# Fitting a minibinder to an oily patch with acidic edges

How do you cover a patch of leucine, valine, phenylalanine and proline when acidic side chains sit right beside it? Oily groups favor burial, while charges need water or a polar partner. That is the problem posed by this site on a response regulator from Alphaproteobacteria.

Target sequence: MDGGIAVLLFEDEPLVAMFVRQALEDEGFKVLLATDSREAKEALEEEIDTAAALVTDIRLGTGLSGWELARLAREHRPGLPVVYVSGDSAVDHSAHGVPDSVMIQKPFVAAQLITALATLLNSQINESD

Starting 63-residue minibinder: NRENMTKEERRREKLLINKLYREYLIQEKKDYIKNGSSEIKIIITEAILIYVEDKIKEVEALL

Folding the sequences together gives this model.
Amino acid sequence: MDGGIAVLLFEDEPLVAMFVRQALEDEGFKVLLATDSREAKEALEEEIDTAAALVTDIRLGTGLSGWELARLAREHRPGLPVVYVSGDSAVDHSAHGVPDSVMIQKPFVAAQLITALATLLNSQINESD
Amino acid sequence: NRENMTKEERRREKLLINKLYREYLIQEKKDYIKNGSSEIKIIITEAILIYVEDKIKEVEALL
């Protein structure tokens, strides 16, 4: 297991955030958590150069949505793996999601998230330049 | 400091977090029913609750 692979996690629901962080850490990821849009934007500014992936809720209270935050992340890291998590409707992923991203609808089990991340990360490695 | 946790301490934390997530899901299911969410969403939530309960039992067996 490669220790220290950093994942940005943007989630404003505390129990979901705790659950996801613990699940990712069990798999050896370092988790960089932001719990609202302001923290998420700061985390992007500070960590985007070294983050291996982004996991973001679509709704983060007021401010930028997960759609917008993922687009900002991709401006700096064009191939960054992105997983969206949605509590309400998943209908807009094809319209608003960044290319080659995955959407997981709430509620979910940890395996869904881990599998999505592993698949995206493996695709990036296999296409490495 | 999470770096210094023993294996047993990590297991106890995992148990707690899974129990809290179970309670979150129970409340979400109640809200889905009250709000008239689709039957499919309620069924999926019930399946996830079963999965989380099995995870809790697995961790409890290790303690």

Every structure and binding effect here is computed, so treat each as a model's plausible guess rather than a measurement.

The binder's first helix lies along target residues E13 to D26, and its second meets the target loop P107 to V109. Each variant is compared with the baseline, the best design so far, and replacements carry forward only where stated.

## Y24→I and Y51→V

What is the verdict on Y24→I with Y51→V?

Prediction: Very unfavorable; binding drops sharply.

Binder Y24 rests against target E13, L15 and V16, and binder Y51 against target V109. With both shortened, the binder cannot be placed reliably. Lost surface coverage is a plausible cause.

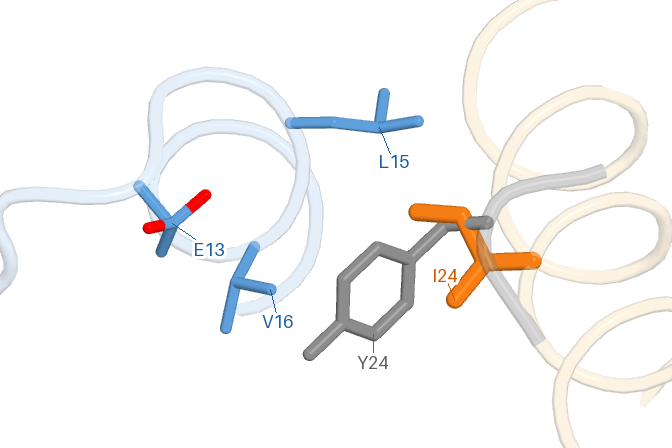
Y24→I beside target E13, L15 and V16, with the old side chain gray, the new one orange and target residues blue. Throughout, dashed lines are the polar contacts of just the one model drawn; the description keeps to bonds found in a majority of the models.

## Y24→K

What does Y24→K do to affinity?

Prediction: It lowers it greatly.

Lysine could pair with target E13, but no dependable binding arrangement emerges. This baseline may rely on the ring covering target L15 and V16.

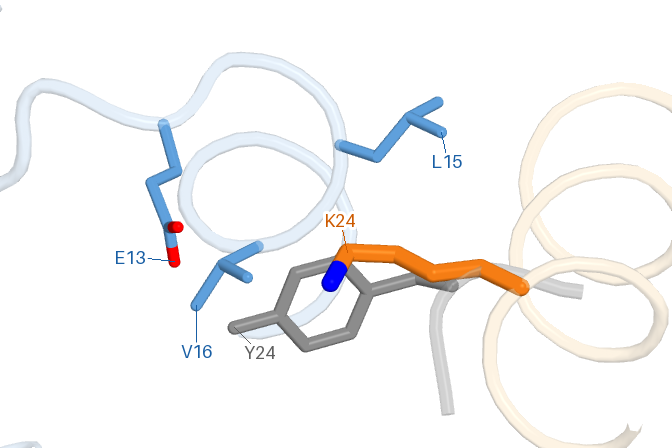
Y24→K beside target E13, L15 and V16.

## A47→I and I48→E

True or false: A47→I with I48→E weakens binding?

Prediction: False; it strengthens, and both replacements join the baseline.

On the second helix, I47 reaches target V109, where alanine had no lasting contact. E48 gives up isoleucine's contacts with target P107 and F108, keeps V109 and hydrogen-bonds to the A110 backbone. Carboxylates suit exposed backbone NH groups, but neighboring contacts also rearrange, and neither replacement earns sole credit.

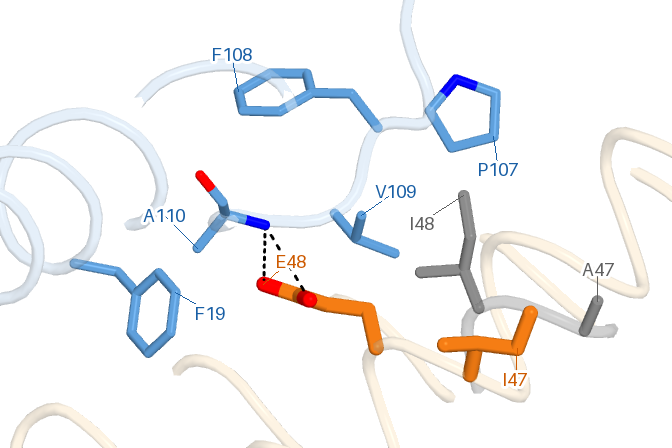
I48→E and A47→I near target F19 and P107 to A110.

## Y21→R and Y24→R

How does binding shift, if at all, with Y21→R and Y24→R?

Prediction: Steeply downward.

These first-helix tyrosines together cover target E13, L15, V16 and F19. With arginines, the binder's position becomes uncertain, perhaps because this largely oily surface poorly accommodates so much charge.

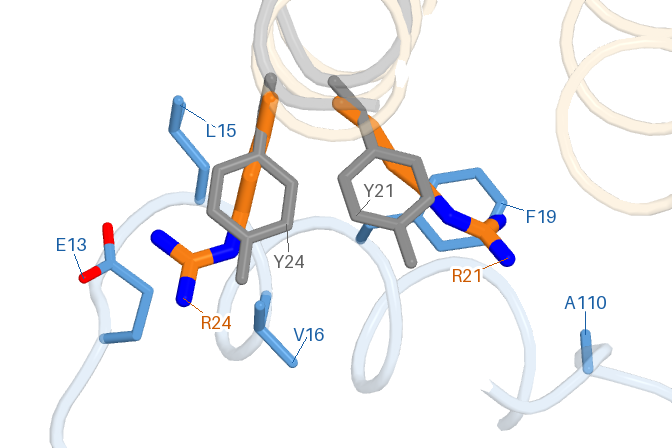
Y21→R and Y24→R overlaid on the earlier pose, near target E13, L15, V16 and F19.

## Y24→K alongside I47 and E48

Does Y24→K tighten or loosen the modelled complex on this baseline?

Prediction: It loosens it considerably.

Lysine keeps tyrosine's contacts with target L15 and V16 and forms a salt bridge to target E13. These reasonable-looking contacts do not explain the loss.

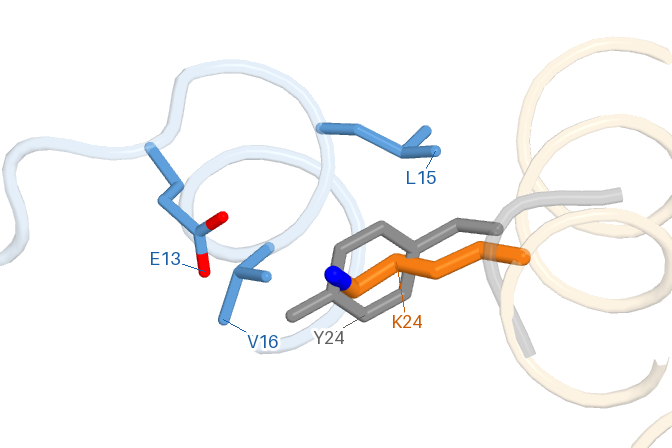
Y24→K with target E13, L15 and V16.

## E28→Q and E48→I

How would you judge E28→Q with E48→I?

Prediction: Unfavorable; binding declines.

Binder position 28 has no persistent target contact either way. I48 regains target P107 and F108 but surrenders the hydrogen bond to A110, suggesting that this polar link outweighs the extra oily contact.

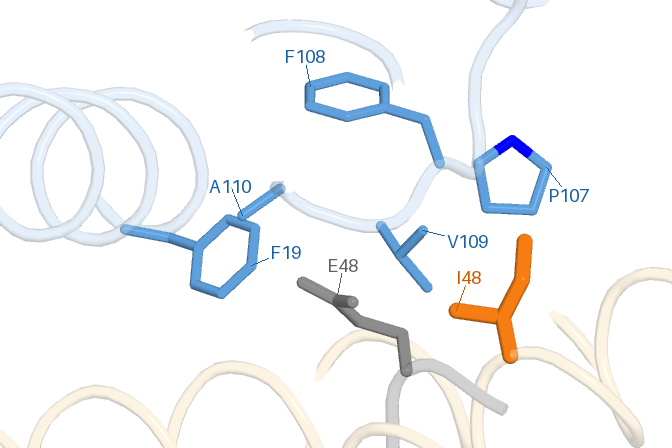
E48→I near target F19 and P107 to A110.

## K41→H and I44→T

What happens to affinity with K41→H and I44→T?

Prediction: It stays about the same, and the baseline stands.

Before and after, both second-helix positions touch target P107, and position 44 also meets target F108. Threonine branches like isoleucine, which may preserve the fit.

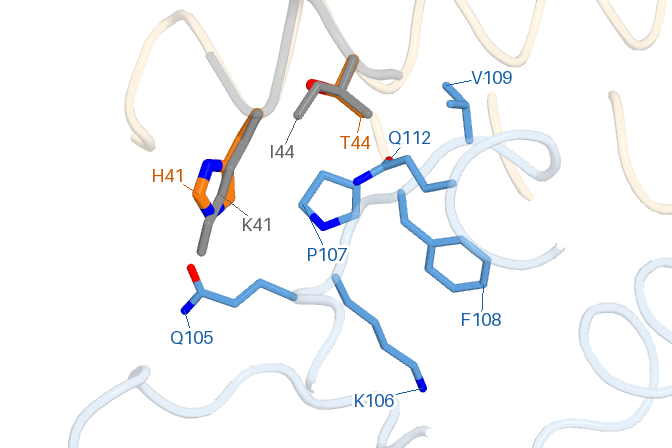
I44→T and K41→H beside target P107 and F108.

## Y32→Q and V52→A

True or false: Y32→Q with V52→A makes a weaker binder?

Prediction: True, much weaker.

Binder Y32 leans on target P107, and binder V52 on target F19. The variant finds no convincing placement. Aromatic rings suit proline and alanine has little reach, so either loss could matter.

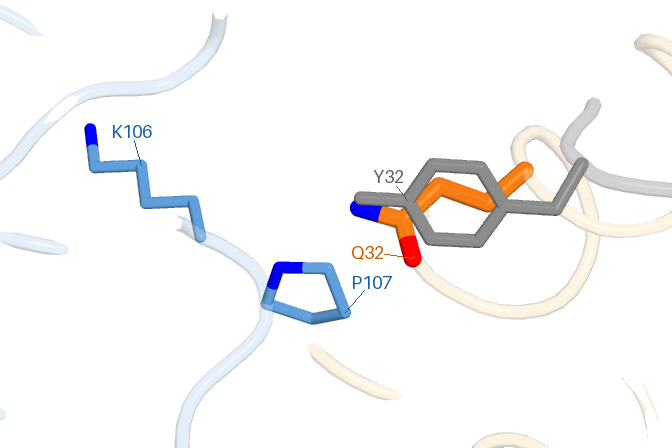
Y32→Q overlaid on the earlier pose, near target K106 and P107.

## R2→S and I44→G

Which way, if any, does binding move with R2→S and I44→G?

Prediction: Far downward.

Serine loses the binder loop's salt bridge to target E25. Glycine only grazes target P107, where isoleucine covered P107 and F108, and it may also destabilize the second helix.

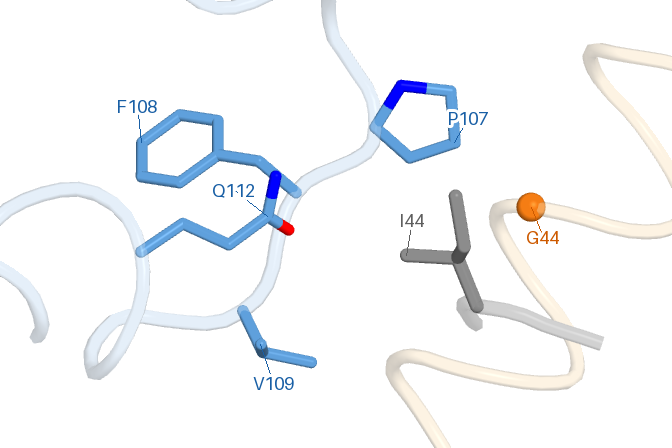
I44→G near target P107, F108 and V109.

## N18→L and K41→F

Do N18→L and K41→F tighten or loosen the modelled complex?

Prediction: They tighten it, and both enter the baseline.

On the first helix, L18 trades a hydrogen bond to target Q22 for contact with target F19, which binder E48 now also touches. F41 meets target P107, as lysine did. Better burial of oily surface probably helps, though the contributions cannot be separated.

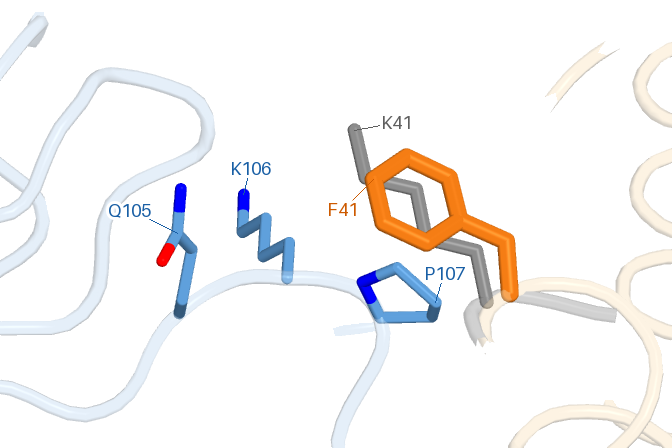
K41→F beside target Q105, K106 and P107.

## E48→L

What verdict does E48→L earn?

Prediction: Strongly unfavorable; binding falls.

Glutamate touches target F19 and V109 while hydrogen-bonding to the A110 backbone. Leucine cannot make that bond, and the binder's placement becomes unreliable. This lone replacement supports an anchoring role for the carboxylate.

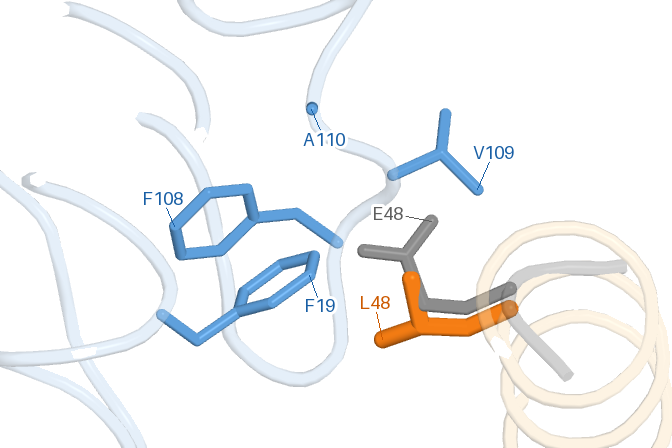
E48→L near target F19, V109 and A110.

## E13→Y and L18→I

What do binder replacements E13→Y and L18→I do to affinity?

Prediction: They lower it sharply.

Y13 merely brushes target M18 and Q22, much as glutamate brushed Q22. I18 still meets target F19, but binder E48 loses that contact. Isoleucine's branching may fit less well, though these small changes hardly explain the drop.

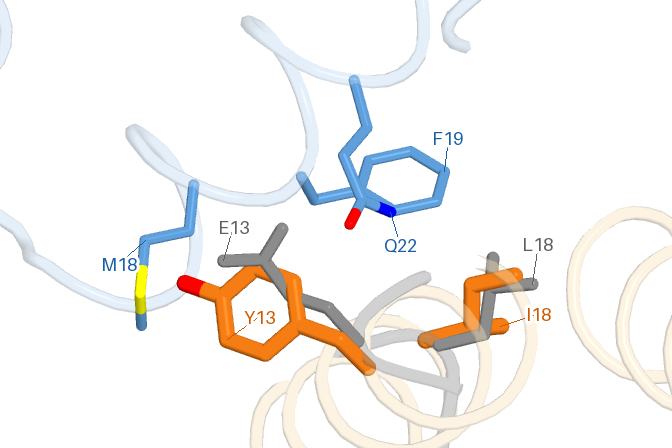
L18→I and E13→Y near target M18, F19 and Q22.

## R2→Y

True or false: R2→Y weakens binding?

Prediction: True, it weakens.

Arginine pairs with target E25 despite the nearby positive charge of target R21. Tyrosine only skims both. A new salt bridge from binder K55 to target D26 apparently fails to compensate.

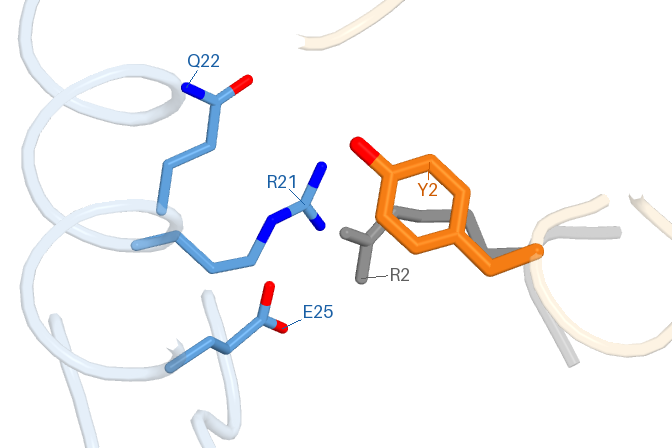
R2→Y near target R21, Q22 and E25.

## K55→E

How does binding respond to K55→E?

Prediction: It falls substantially.

On the second helix, lysine just reaches target D26. Glutamate puts a negative charge beside that acid, making repulsion a likely cause. Binder E48 and Y51 also lose touch with target F19.

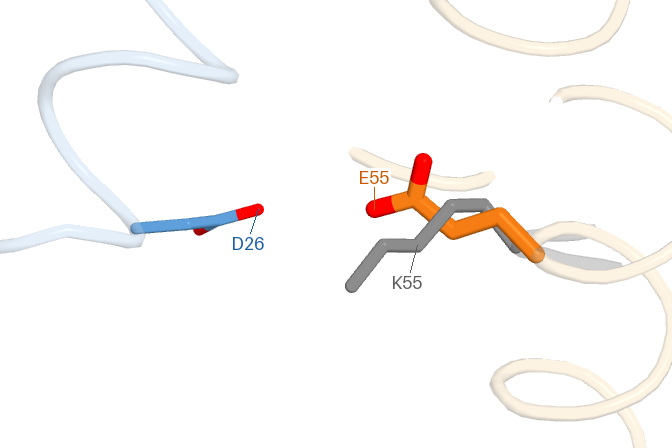
K55→E beside target D26.

## Y21→S and Y51→Q

Is the modelled complex tighter or looser with Y21→S and Y51→Q?

Prediction: Much looser.

Binder Y21 covers target V16 and F19, while binder Y51 meets target F19 and A110. The variant has no trustworthy docking position, plausibly because smaller polar groups cannot enclose the phenylalanine.

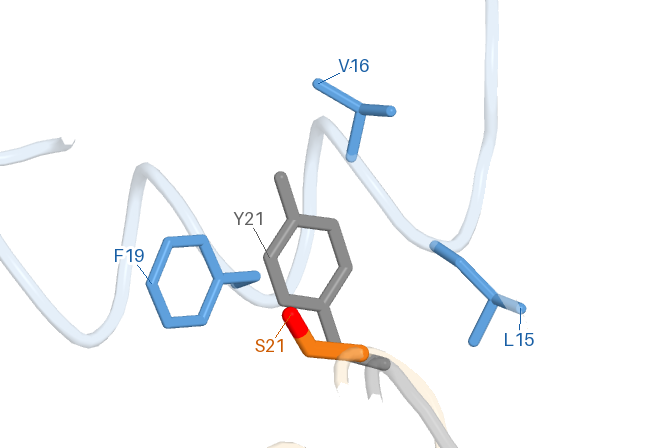
Y21→S overlaid on the earlier pose, near target L15, V16 and F19.

## K14→S and I44→F

What is your verdict on K14→S with I44→F?

Prediction: Very unfavorable; binding drops steeply.

Serine loses lysine's salt bridge to target D26 and scarcely reaches Q22. F44 keeps target P107 but loses F108 despite its greater bulk. Either change could be responsible.

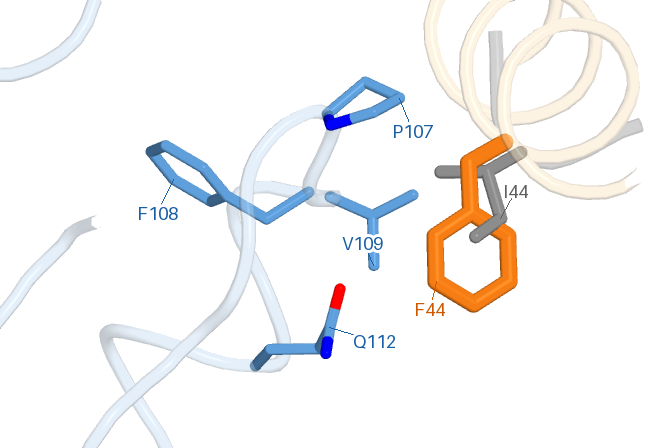
I44→F near target P107, F108 and V109.

## Y24→K alongside L18 and F41

What does Y24→K do to affinity on this baseline?

Prediction: It raises it, and K24 is kept.

Here tyrosine touches target E13 and V16. Lysine retains V16, adds target L15 and forms a salt bridge to E13. Yet those same contacts accompanied a large predicted loss before binder L18 and F41 arrived. Perhaps that pair secures the interface enough to make the ring dispensable.

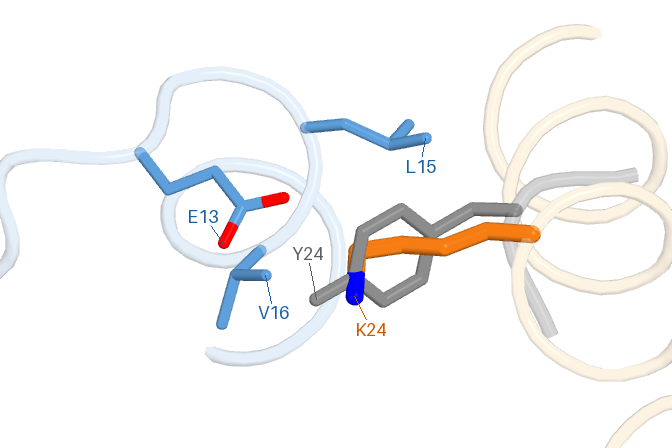
Y24→K against target E13, L15 and V16.

## L20→H and K55→Q

True or false: L20→H with K55→Q weakens binding?

Prediction: True, by a wide margin.

Binder L20 sits against target L15, and binder K55 now pairs with target D26. Histidine is more polar than leucine and glutamine is uncharged, which may explain why no clear bound arrangement appears.

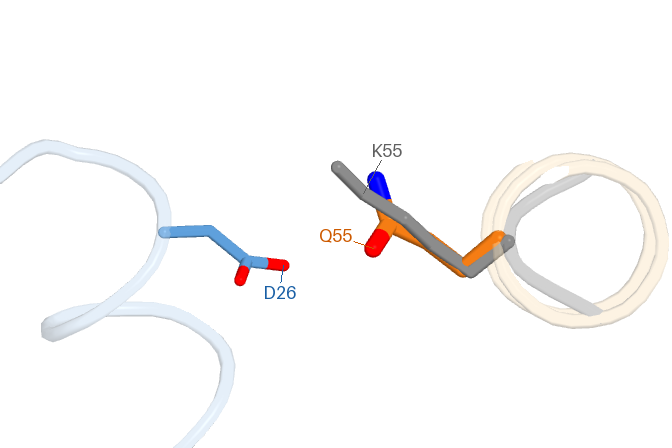
K55→Q overlaid on the earlier pose, beside target D26.

## What this target wants

The best design carries N18→L, Y24→K, K41→F, A47→I and I48→E. It is predicted to bind far better than the start, with a confidently modelled interface.

Final sequence: NRENMTKEERRREKLLILKLYREKLIQEKKDYIKNGSSEIFIIITEIELIYVEDKIKEVEALL

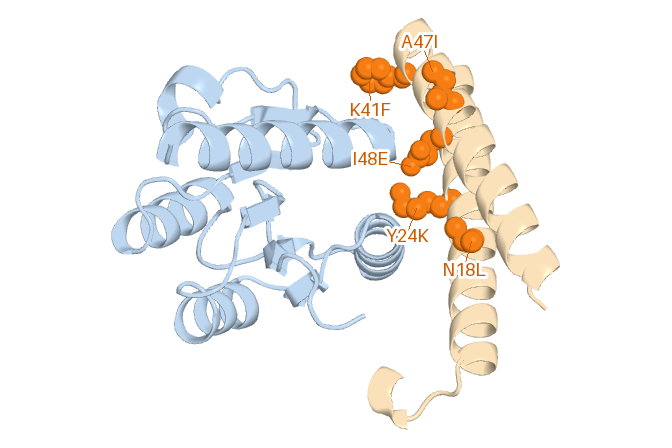
The final complex, with the target pale blue, the binder pale orange and changed side chains as orange spheres.

The predictions favor an oily, aromatic center: binder I17, L18, Y21, Y51 and V52 around target F19, and binder L20 against target L15. Binder Y32, F41, I44 and I47 cover the target's P107 to V109 loop, with histidine at 41 and threonine at 44 tolerated together on an earlier baseline. Much of this evidence comes from paired replacements.

Around that center, they favor glutamate at 48 for the target's A110 backbone, and positive side chains facing its acids: binder R2 for E25, and K14 and K55 for D26. Lysine at 24, facing target E13, helps only in the variant already carrying L18 and F41.

They argue against shrinking or charging the central aromatics, making position 48 oily, placing an acid beside target D26, and assuming that a replacement behaves alike on every baseline.